The target is a GIN domain-containing protein from Algoriphagus, possibly a single domain of it: MKNQMTLLLFAVVLMTGCINRSDRSSDNFITEEVDIGNITALSINGIIDLRLQQGDAPAMEIKGEQDAIDGVKINTSGNRLEITYEAESGLFLNVKTPRITLTLTDLTELEFDGVGNFVMDEDFTIDAIKIRGSGIGNIQLGMDAKSIDARFDMMGNVKLSGSADSMILRNDGVGQIDAGQLIVQNLDLTSSGIGRIDVHCENELSISVNGIGSVSYSGNPTILKKEVNGIGKVTEK

The starting binder is an 82-residue helical miniprotein: MEEEKSPIEFVEEVFQETLEEILEIVDEEDFEDFGKVLEKASKKMLSFLKKHAGDENAYELAKEAYKRFKEQLLEYKRKKKQ

Computed backbone of the complex, before any changes:
């Protein structure tokens, strides 16, 4: 059986025949629904703004001008969805990036390599997730998980919220990780990048700082390891 | 007189300005403004890359500049620890 998303809201209708590529881009904004299967692994590449939400059935919605929508390349293989944005090459044109809303029932793997904003504002309920992010932009994730294995090489801001029983967190980027609202029981944090990292850990905490920056922690944990081999400090609260 | 900067000049200027601000933060060991400095730099880079989304070279240019920026900061760290 194929899963489909039914749009209950107003949709922009494409006019057949003489499509006038508008000088007013808002008049030509359309919504395209994409039929996707049961996806639990997500790979995002290129210059994309994406919103991810948890729901009862998988669905994908792409909003933008036709040229932007045409640049979105989708590949599925088993339970893996790969989304790539390939803008038309050539001259420096004022090409607006597409906006993607993706609904999944579950997520076990997230890979982001690109430019843009990736947002999951609602808490996702997850058993185990592996997260790898690299590039330029902002990542905001809300999740309630048993285990999180996350590594970031991002120029920008990463915000994490929700809960986790255990977490491995690695920062290799130049940025800020604001995870003070992610309630972690057991946290193993290594930062080899440059930045400011805020975490909350309530049971066992291990910290290694090999780069430049500061780590602030709260939650009154038992400290299993606290090493500062770089420039910076580890501060409670 | 008022020439537009090339993409290379823009990217290099953003990272050079950001480097100078971060080195001051590192020298003072006061990381309170770290997020502000990085937010400013990332916003400039996001705007630039979205404006040049159809140019694959713009992303590669920014990625290489980011790599050099990281190496410069880590080199500073190594020298300061000596």
């Amino acid at each position: 059986m194929k899963n489909q998303m039914t749009l209950l809201l107003f949709a922009v209708v494409l006019m057949t025949g003489c499509i006038n590529r508008s000088d007013r881009s808002s008049d030509n904004f359309i919504t395209e629904e994409v039929d996707i299967g049961n996806i639990t692994a997500l790979s995002i590449n290129g210059i994309i703004d994406l919103r991810l939400q948890q729901g009862d059935a998988p669905a994908m919605e792409i909003k933008g001008e036709q040229d932007a929508i045409d640049g979105v390349k989708i590949n599925t293989s088993g339970n893996r969805l790969e989304i790539t944005y390939e803008a038309e090459s050539g001259l420096f044109l004022n090409v607006k990036t597409p906006r993607i809303t993706l609904t999944l029932t579950d997520l076990t793997e997230l890979e982001f390599d690109g430019v843009g904003n990736f947002v999951m504002d609602e808490d996702f309920t997850i058993d185990a997730i592996k997260i790898r992010g690299s590039g330029i932009g902002n990542i905001q994730l809300g999740m309630d998980a048993k285990s999180i294995d996350a590594r970031f090489d991002m120029m920008g801001n990463v915000k994490l919220s929700g809960s986790a029983d255990s977490m491995i967190l690695r920062n290799d980027g130049v940025g800020q990780i604001d995870a003070g609202q992610l309630i972690v029981q057991n946290l193993d944090l290594t930062s080899s990048g440059i930045g400011r990292i805020d975490v909350h850990c309530e049971n066992e905490l291990s910290i290694s700082v090999n780069g430049i920056g500061s780590v602030s922690y709260s939650g009154n944990p038992t400290i299993l390891k606290k090493e500062v081999n770089g420039i910076g400090k580890v501060t409670e609260k | 007189m008022e020439e537009e900067k090339s993409p290379i000049e823009f990217v290099e200027e953003v990272f050079q300005e950001t480097l100078e601000e971060i080195l001051e933060i590192v020298d003072e060991e006061d990381f309170e403004d770290f997020g502000k400095v990085l937010e400013k730099a990332s916003k400039k880079m996001l705007s630039f890359l979205k404006k040049h989304a159809g140019d694959e070279n713009a992303y590669e240019l920014a990625k290489e500049a980011y790599k050099r920026f990281k190496e410069q900061l880590l080199e500073y760290k190594r020298k300061k620890k000596q």

The site lies mostly on target strands, where glycines alternate with hydrophobic residues such as V115, I136, M155, V174, I194 and I212. Target D49 and D153 add negative charge. The binder meets this surface mainly with helices 2 and 3. All structures and binding outcomes here are computed predictions, not measurements.

## Mutant 1: E39K and D55W

The predicted verdict on E39K with D55W is a greatly impaired binder. Binder position 39 only grazes target N157 with either charge, and neither residue at 55 holds a contact. The binder shifts, losing contacts with target S214 and I194, but the edited positions do not reveal why.

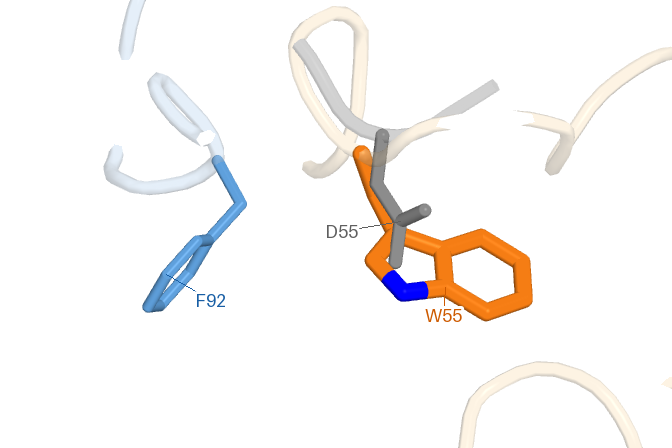
D55W near target F92, with the old side chain gray, the new one orange and the target blue. Only one of the repeated predictions is pictured each time, with dashes for its possible hydrogen bonds; the text goes by what most predictions agree on, which may be fewer bonds.

## Mutant 2: L46E and A53S

With L46E and A53S, the binder is predicted to engage about as strongly as the running best. Binder E46 still rests on target V115 but leaves I136 and G137. Its new hydrogen bond to target N117 may offset that loss and the nearby like charge of D49. Binder position 53 remains peripheral.

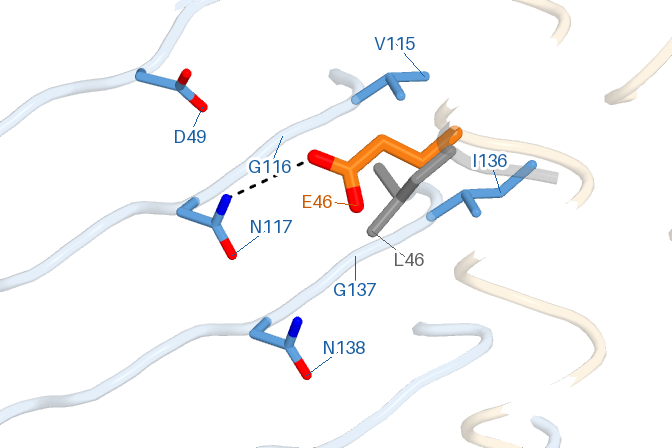
L46E among target D49, V115, N117 and I136.

## Mutant 3: A53I and Y59V

The computed outcome for A53I and Y59V is a loss. Binder I53 reaches target I47, Y85 and T97, while the shorter V59 trades target G114 and V115 for I47. Despite a new salt bridge from binder K63 to target D113, the rearrangement seems a poorer fit.

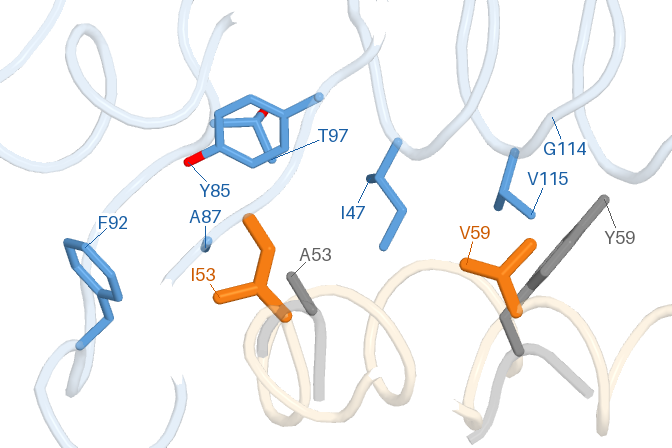
A53I and Y59V with target I47, Y85, T97, G114 and V115.

## Mutant 4: G54Q and Y59K

Were the binder to take on G54Q and Y59K, predicted binding would hardly change. Binder G54 only brushes the target's A87 loop, whereas Y59 covers target G114 and V115. Neither replacement keeps a contact, and the binder moves somewhat, suggesting that the tyrosine is dispensable.

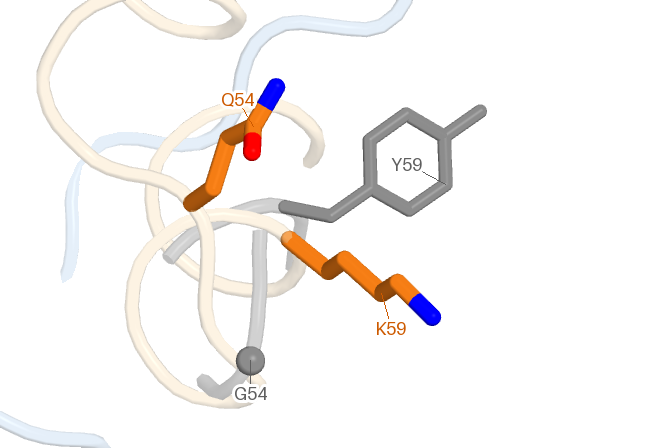
G54Q and Y59K, with the old binder laid onto the new pose and no target residue close enough to draw.

## Mutant 5: F31R and K80M

After F31R and K80M, the modelled interface is plausibly far less stable. Binder F31 previously lay over target I212, G213 and S214, and K80 against target I231. The mutant cannot be placed reliably. Exchanging a flat ring for a charged chain is a likely cause, though K80M may contribute.

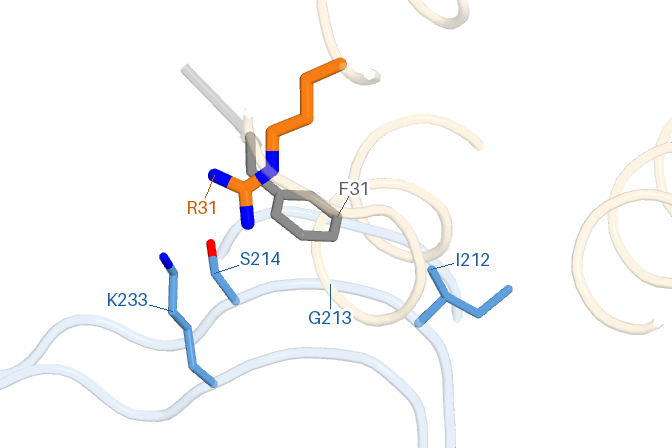
F31R laid onto the earlier pose, beside target I212, G213 and S214.

## Mutant 6: S42T and K63I

For S42T with K63I, the prediction is an improved binder. On helix 2, threonine's extra methyl group turns a glancing contact into packing against target G137 and G156. On helix 3, isoleucine reaches target I136, where lysine had no lasting partner. Both add nonpolar contact, so either could be responsible. This becomes the running best.

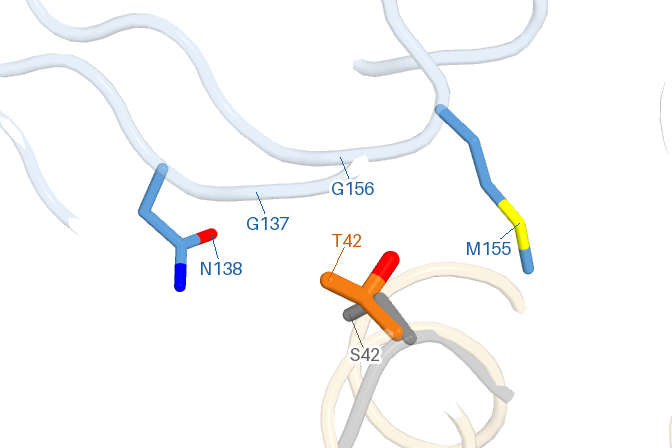
S42T beside target G137, M155 and G156.

## Mutant 7: G35N and K50F

The G35N and K50F mutant is predicted to engage less strongly than the running best. It adopts another pose, losing the backbone hydrogen bond from binder G35 to target Q176 and the salt bridge from binder K50 to target D49. Neither new side chain finds a partner, and either edit could be the cause.

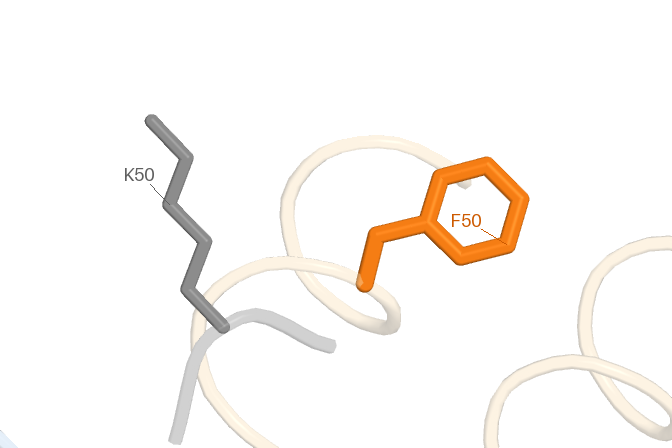
K50F, with the old binder laid onto the new pose and no target residue within drawing range.

## Mutant 8: L38F and K81Q

Against the running best, L38F with K81Q is a predicted gain. Binder F38 retains leucine's contacts with target V174 and G175 and extends to I194 and G195. Glycines leave the backbone exposed, which may suit a flat ring. Binder position 81 moves its hydrogen bond from the backbone of target G230 to that of N229. Both edits are carried forward.

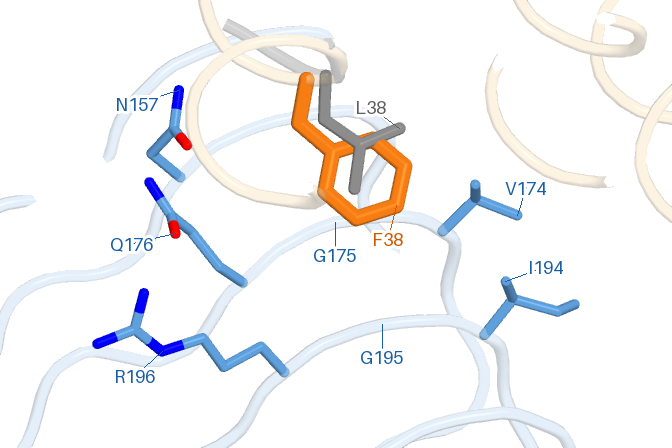
L38F over target V174, G175, I194 and G195.

## Mutant 9: E32Y and F38Q

Adding E32Y and F38Q would leave predicted binding about the same. Binder position 32 bonds to target R196 through its backbone, so the bond survives. Binder Q38 gives up target V174, I194 and G195 but hydrogen-bonds to the backbone of G156, which may compensate.

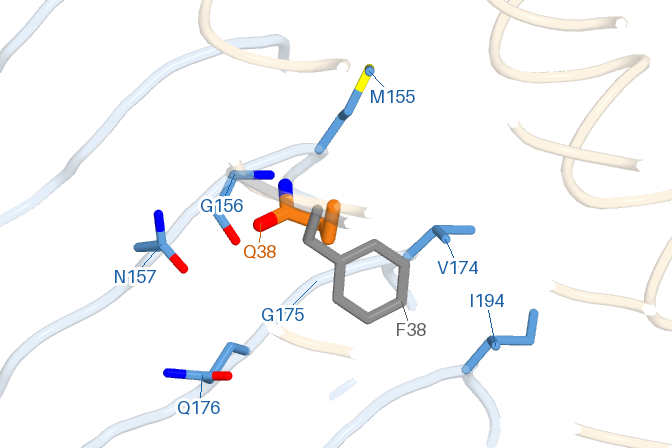
F38Q near target G156, V174 and G175.

## Mutant 10: E32K and F38Y

With E32K and F38Y, the computed interface is plausibly much less stable. Binder K32 loses the backbone bond to target R196 and brings like charge near it. Binder Y38 leaves target I194 and G195 for M155 and G156, and bonds to the V174 backbone. Since polar glutamine was tolerated at 38, charge repulsion is a reasonable but unproven explanation.

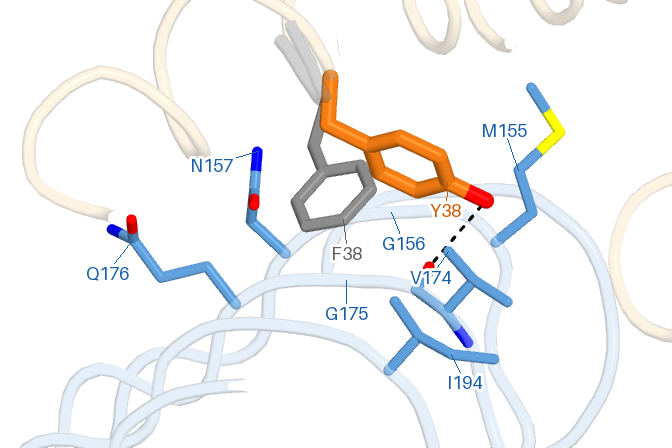
F38Y near target M155, G156, V174 and G175.

## Mutant 11: G35L and T42H

The modelled verdict on G35L with T42H is a severely impaired binder. Binder G35 sat near target Q176, and T42 against target G137 and G156. The mutant docks differently, with neither position engaged. Larger side chains probably cannot fit where helix 2 runs so close to the target.

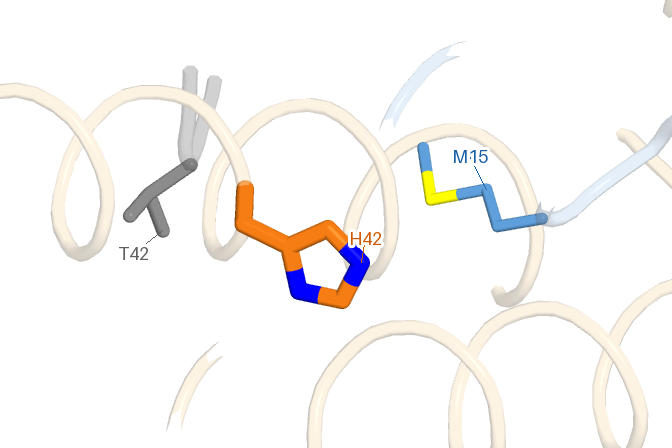
T42H near target M15, with the old binder laid onto the new pose.

## Mutant 12: I22R and L46F

Carrying I22R and L46F, the binder is predicted to engage far less strongly than the running best. Binder I22 skimmed target V174 and I194, while L46 lay on target V115, G116 and G137. No dependable placement emerges. The arginine may disturb the helical bundle, or the ring may crowd the interface.

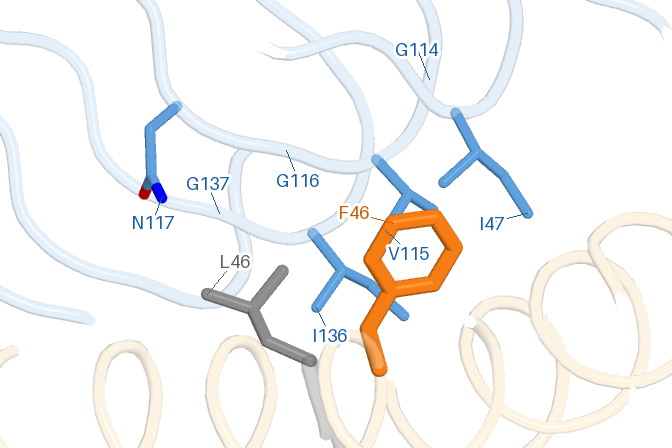
L46F laid onto the earlier pose, beside target V115, G116 and G137.

## Mutant 13: M45L and K77Q

The predicted outcome for M45L and K77Q is a gain. Binder L45 rests on target I136, where methionine had been meeting M155. Binder Q77 keeps lysine's hydrogen bond to the target N210 backbone and its contacts with G211, I212 and I231, so these need no charge. Binder Y59 also gains target G46 and G114. The credit cannot be divided, and both edits join the running best.

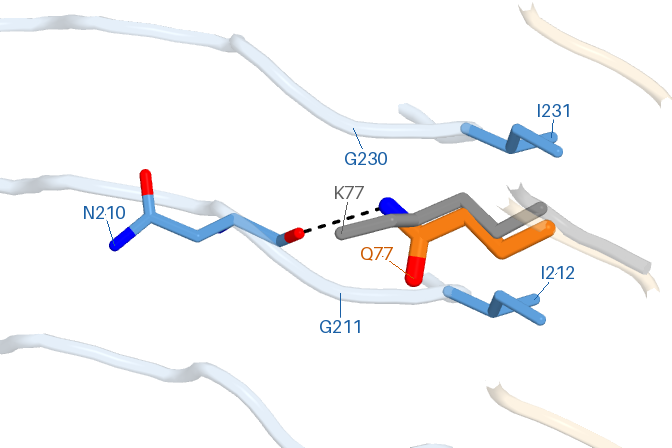
K77Q beside target N210, G211, I212 and I231.

## Mutant 14: G35P and A53I

Were G35P and A53I added, predicted binding would fall sharply. The binder docks elsewhere, with P35 away from target Q176 and position 53 meeting target F92 instead of I47. Proline tends to disrupt helices, but A53I also appeared in an earlier loss, so both are suspect.

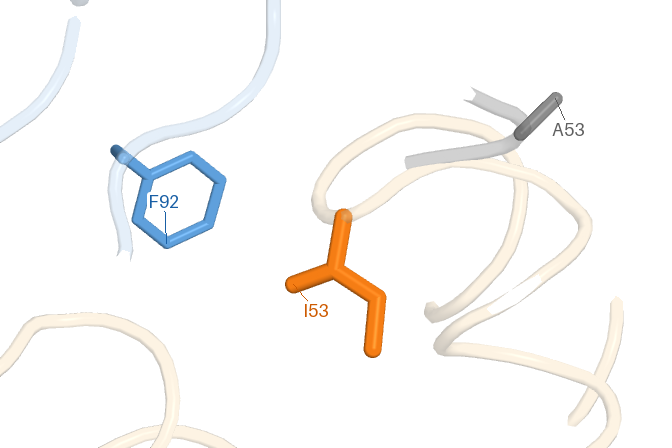
A53I near target F92, with the old binder laid onto the new pose.

## Mutant 15: F34L and A62G

After F34L and A62G, the predicted interface is plausibly as stable as before. Binder L34 only skims target G195 and R196, which the ring covered, and position 62 stays marginal to target I136. New contacts, from binder E39 to target Q176 and binder Y66 to target I136, may make up the difference.

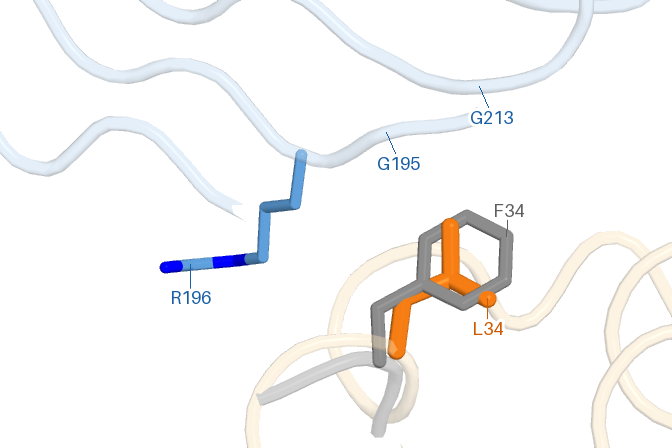
F34L beside target G195, R196 and G213.

## Mutant 16: F34H and G54I

For F34H with G54I, the computed verdict is a greatly impaired binder. Binder H34 keeps target G195 but loses R196, and I54 presses on target A87 and L91. Contacts with target I212, S214 and K233 disappear. Leucine at 34 and glutamine at 54 were tolerated, so histidine's polarity or isoleucine's branching may matter.

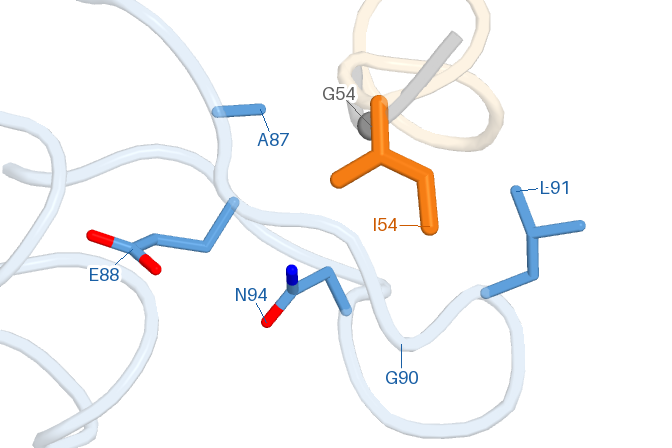
G54I beside target A87, G90 and L91.

## Mutant 17: F31A and Y66R

The F31A and Y66R mutant is predicted to engage less strongly than the running best. Alanine gives up binder F31's contacts with target G213, S214, G232 and K233. Binder R66 finds hydrogen bonds to target S134 and the G135 and D153 backbones, but abandons V174. The binder slides, plausibly because both aromatic supports are gone.

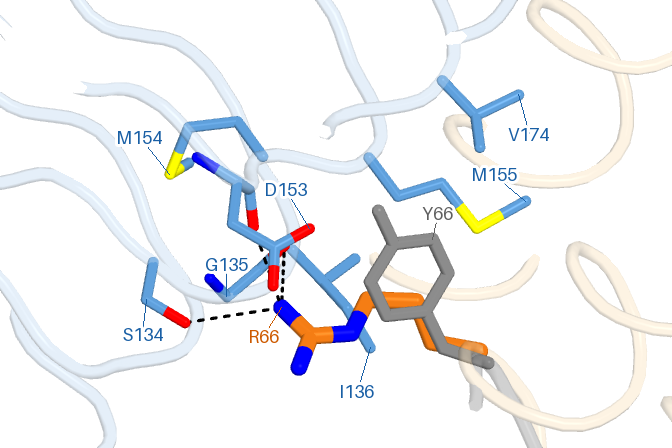
Y66R among target S134, G135, D153, M155 and V174.

## What the target asks of a binder

The best design is mutant 13, which carries L38F, S42T, M45L, K63I, K77Q and K81Q: MEEEKSPIEFVEEVFQETLEEILEIVDEEDFEDFGKVFEKATKKLLSFLKKHAGDENAYELAIEAYKRFKEQLLEYQRKKQQ

It is predicted to bind far better than the start, with a confidently modelled interface.

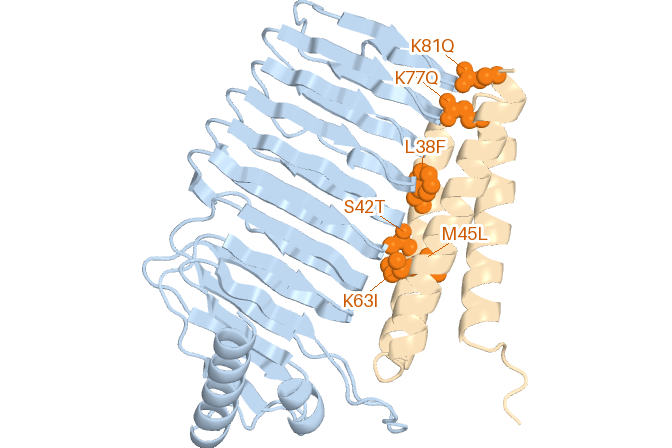
The final complex, with the target pale blue, the binder pale orange and changed side chains as orange spheres.

The predictions favor nonpolar side chains fitted closely to the target's glycine-rich strands. On binder helix 2, that means F31 over target G213 and S214, F38 over G175 and G195, a compact T42 against G137 and G156, and L46 on V115. Binder L45 and I63 cover target I136, while Y66, F69 and L73 gather around target V174.

Polar contacts complete the favored interface: binder K50 with target D49, binder Y66 and K70 with target D153, and binder Q77 and Q81 with the target backbone at N210 and N229. Binder positions 38 and 46 can accept polar side chains that find hydrogen bonds, 34 accepts leucine, and 59 can do without its ring.

Because edits came in pairs, the cautions are inferences. The predictions disfavor replacing binder G35 or F31, adding bulk at 42, 46 or 53, and placing positive charge at 32 beside target R196.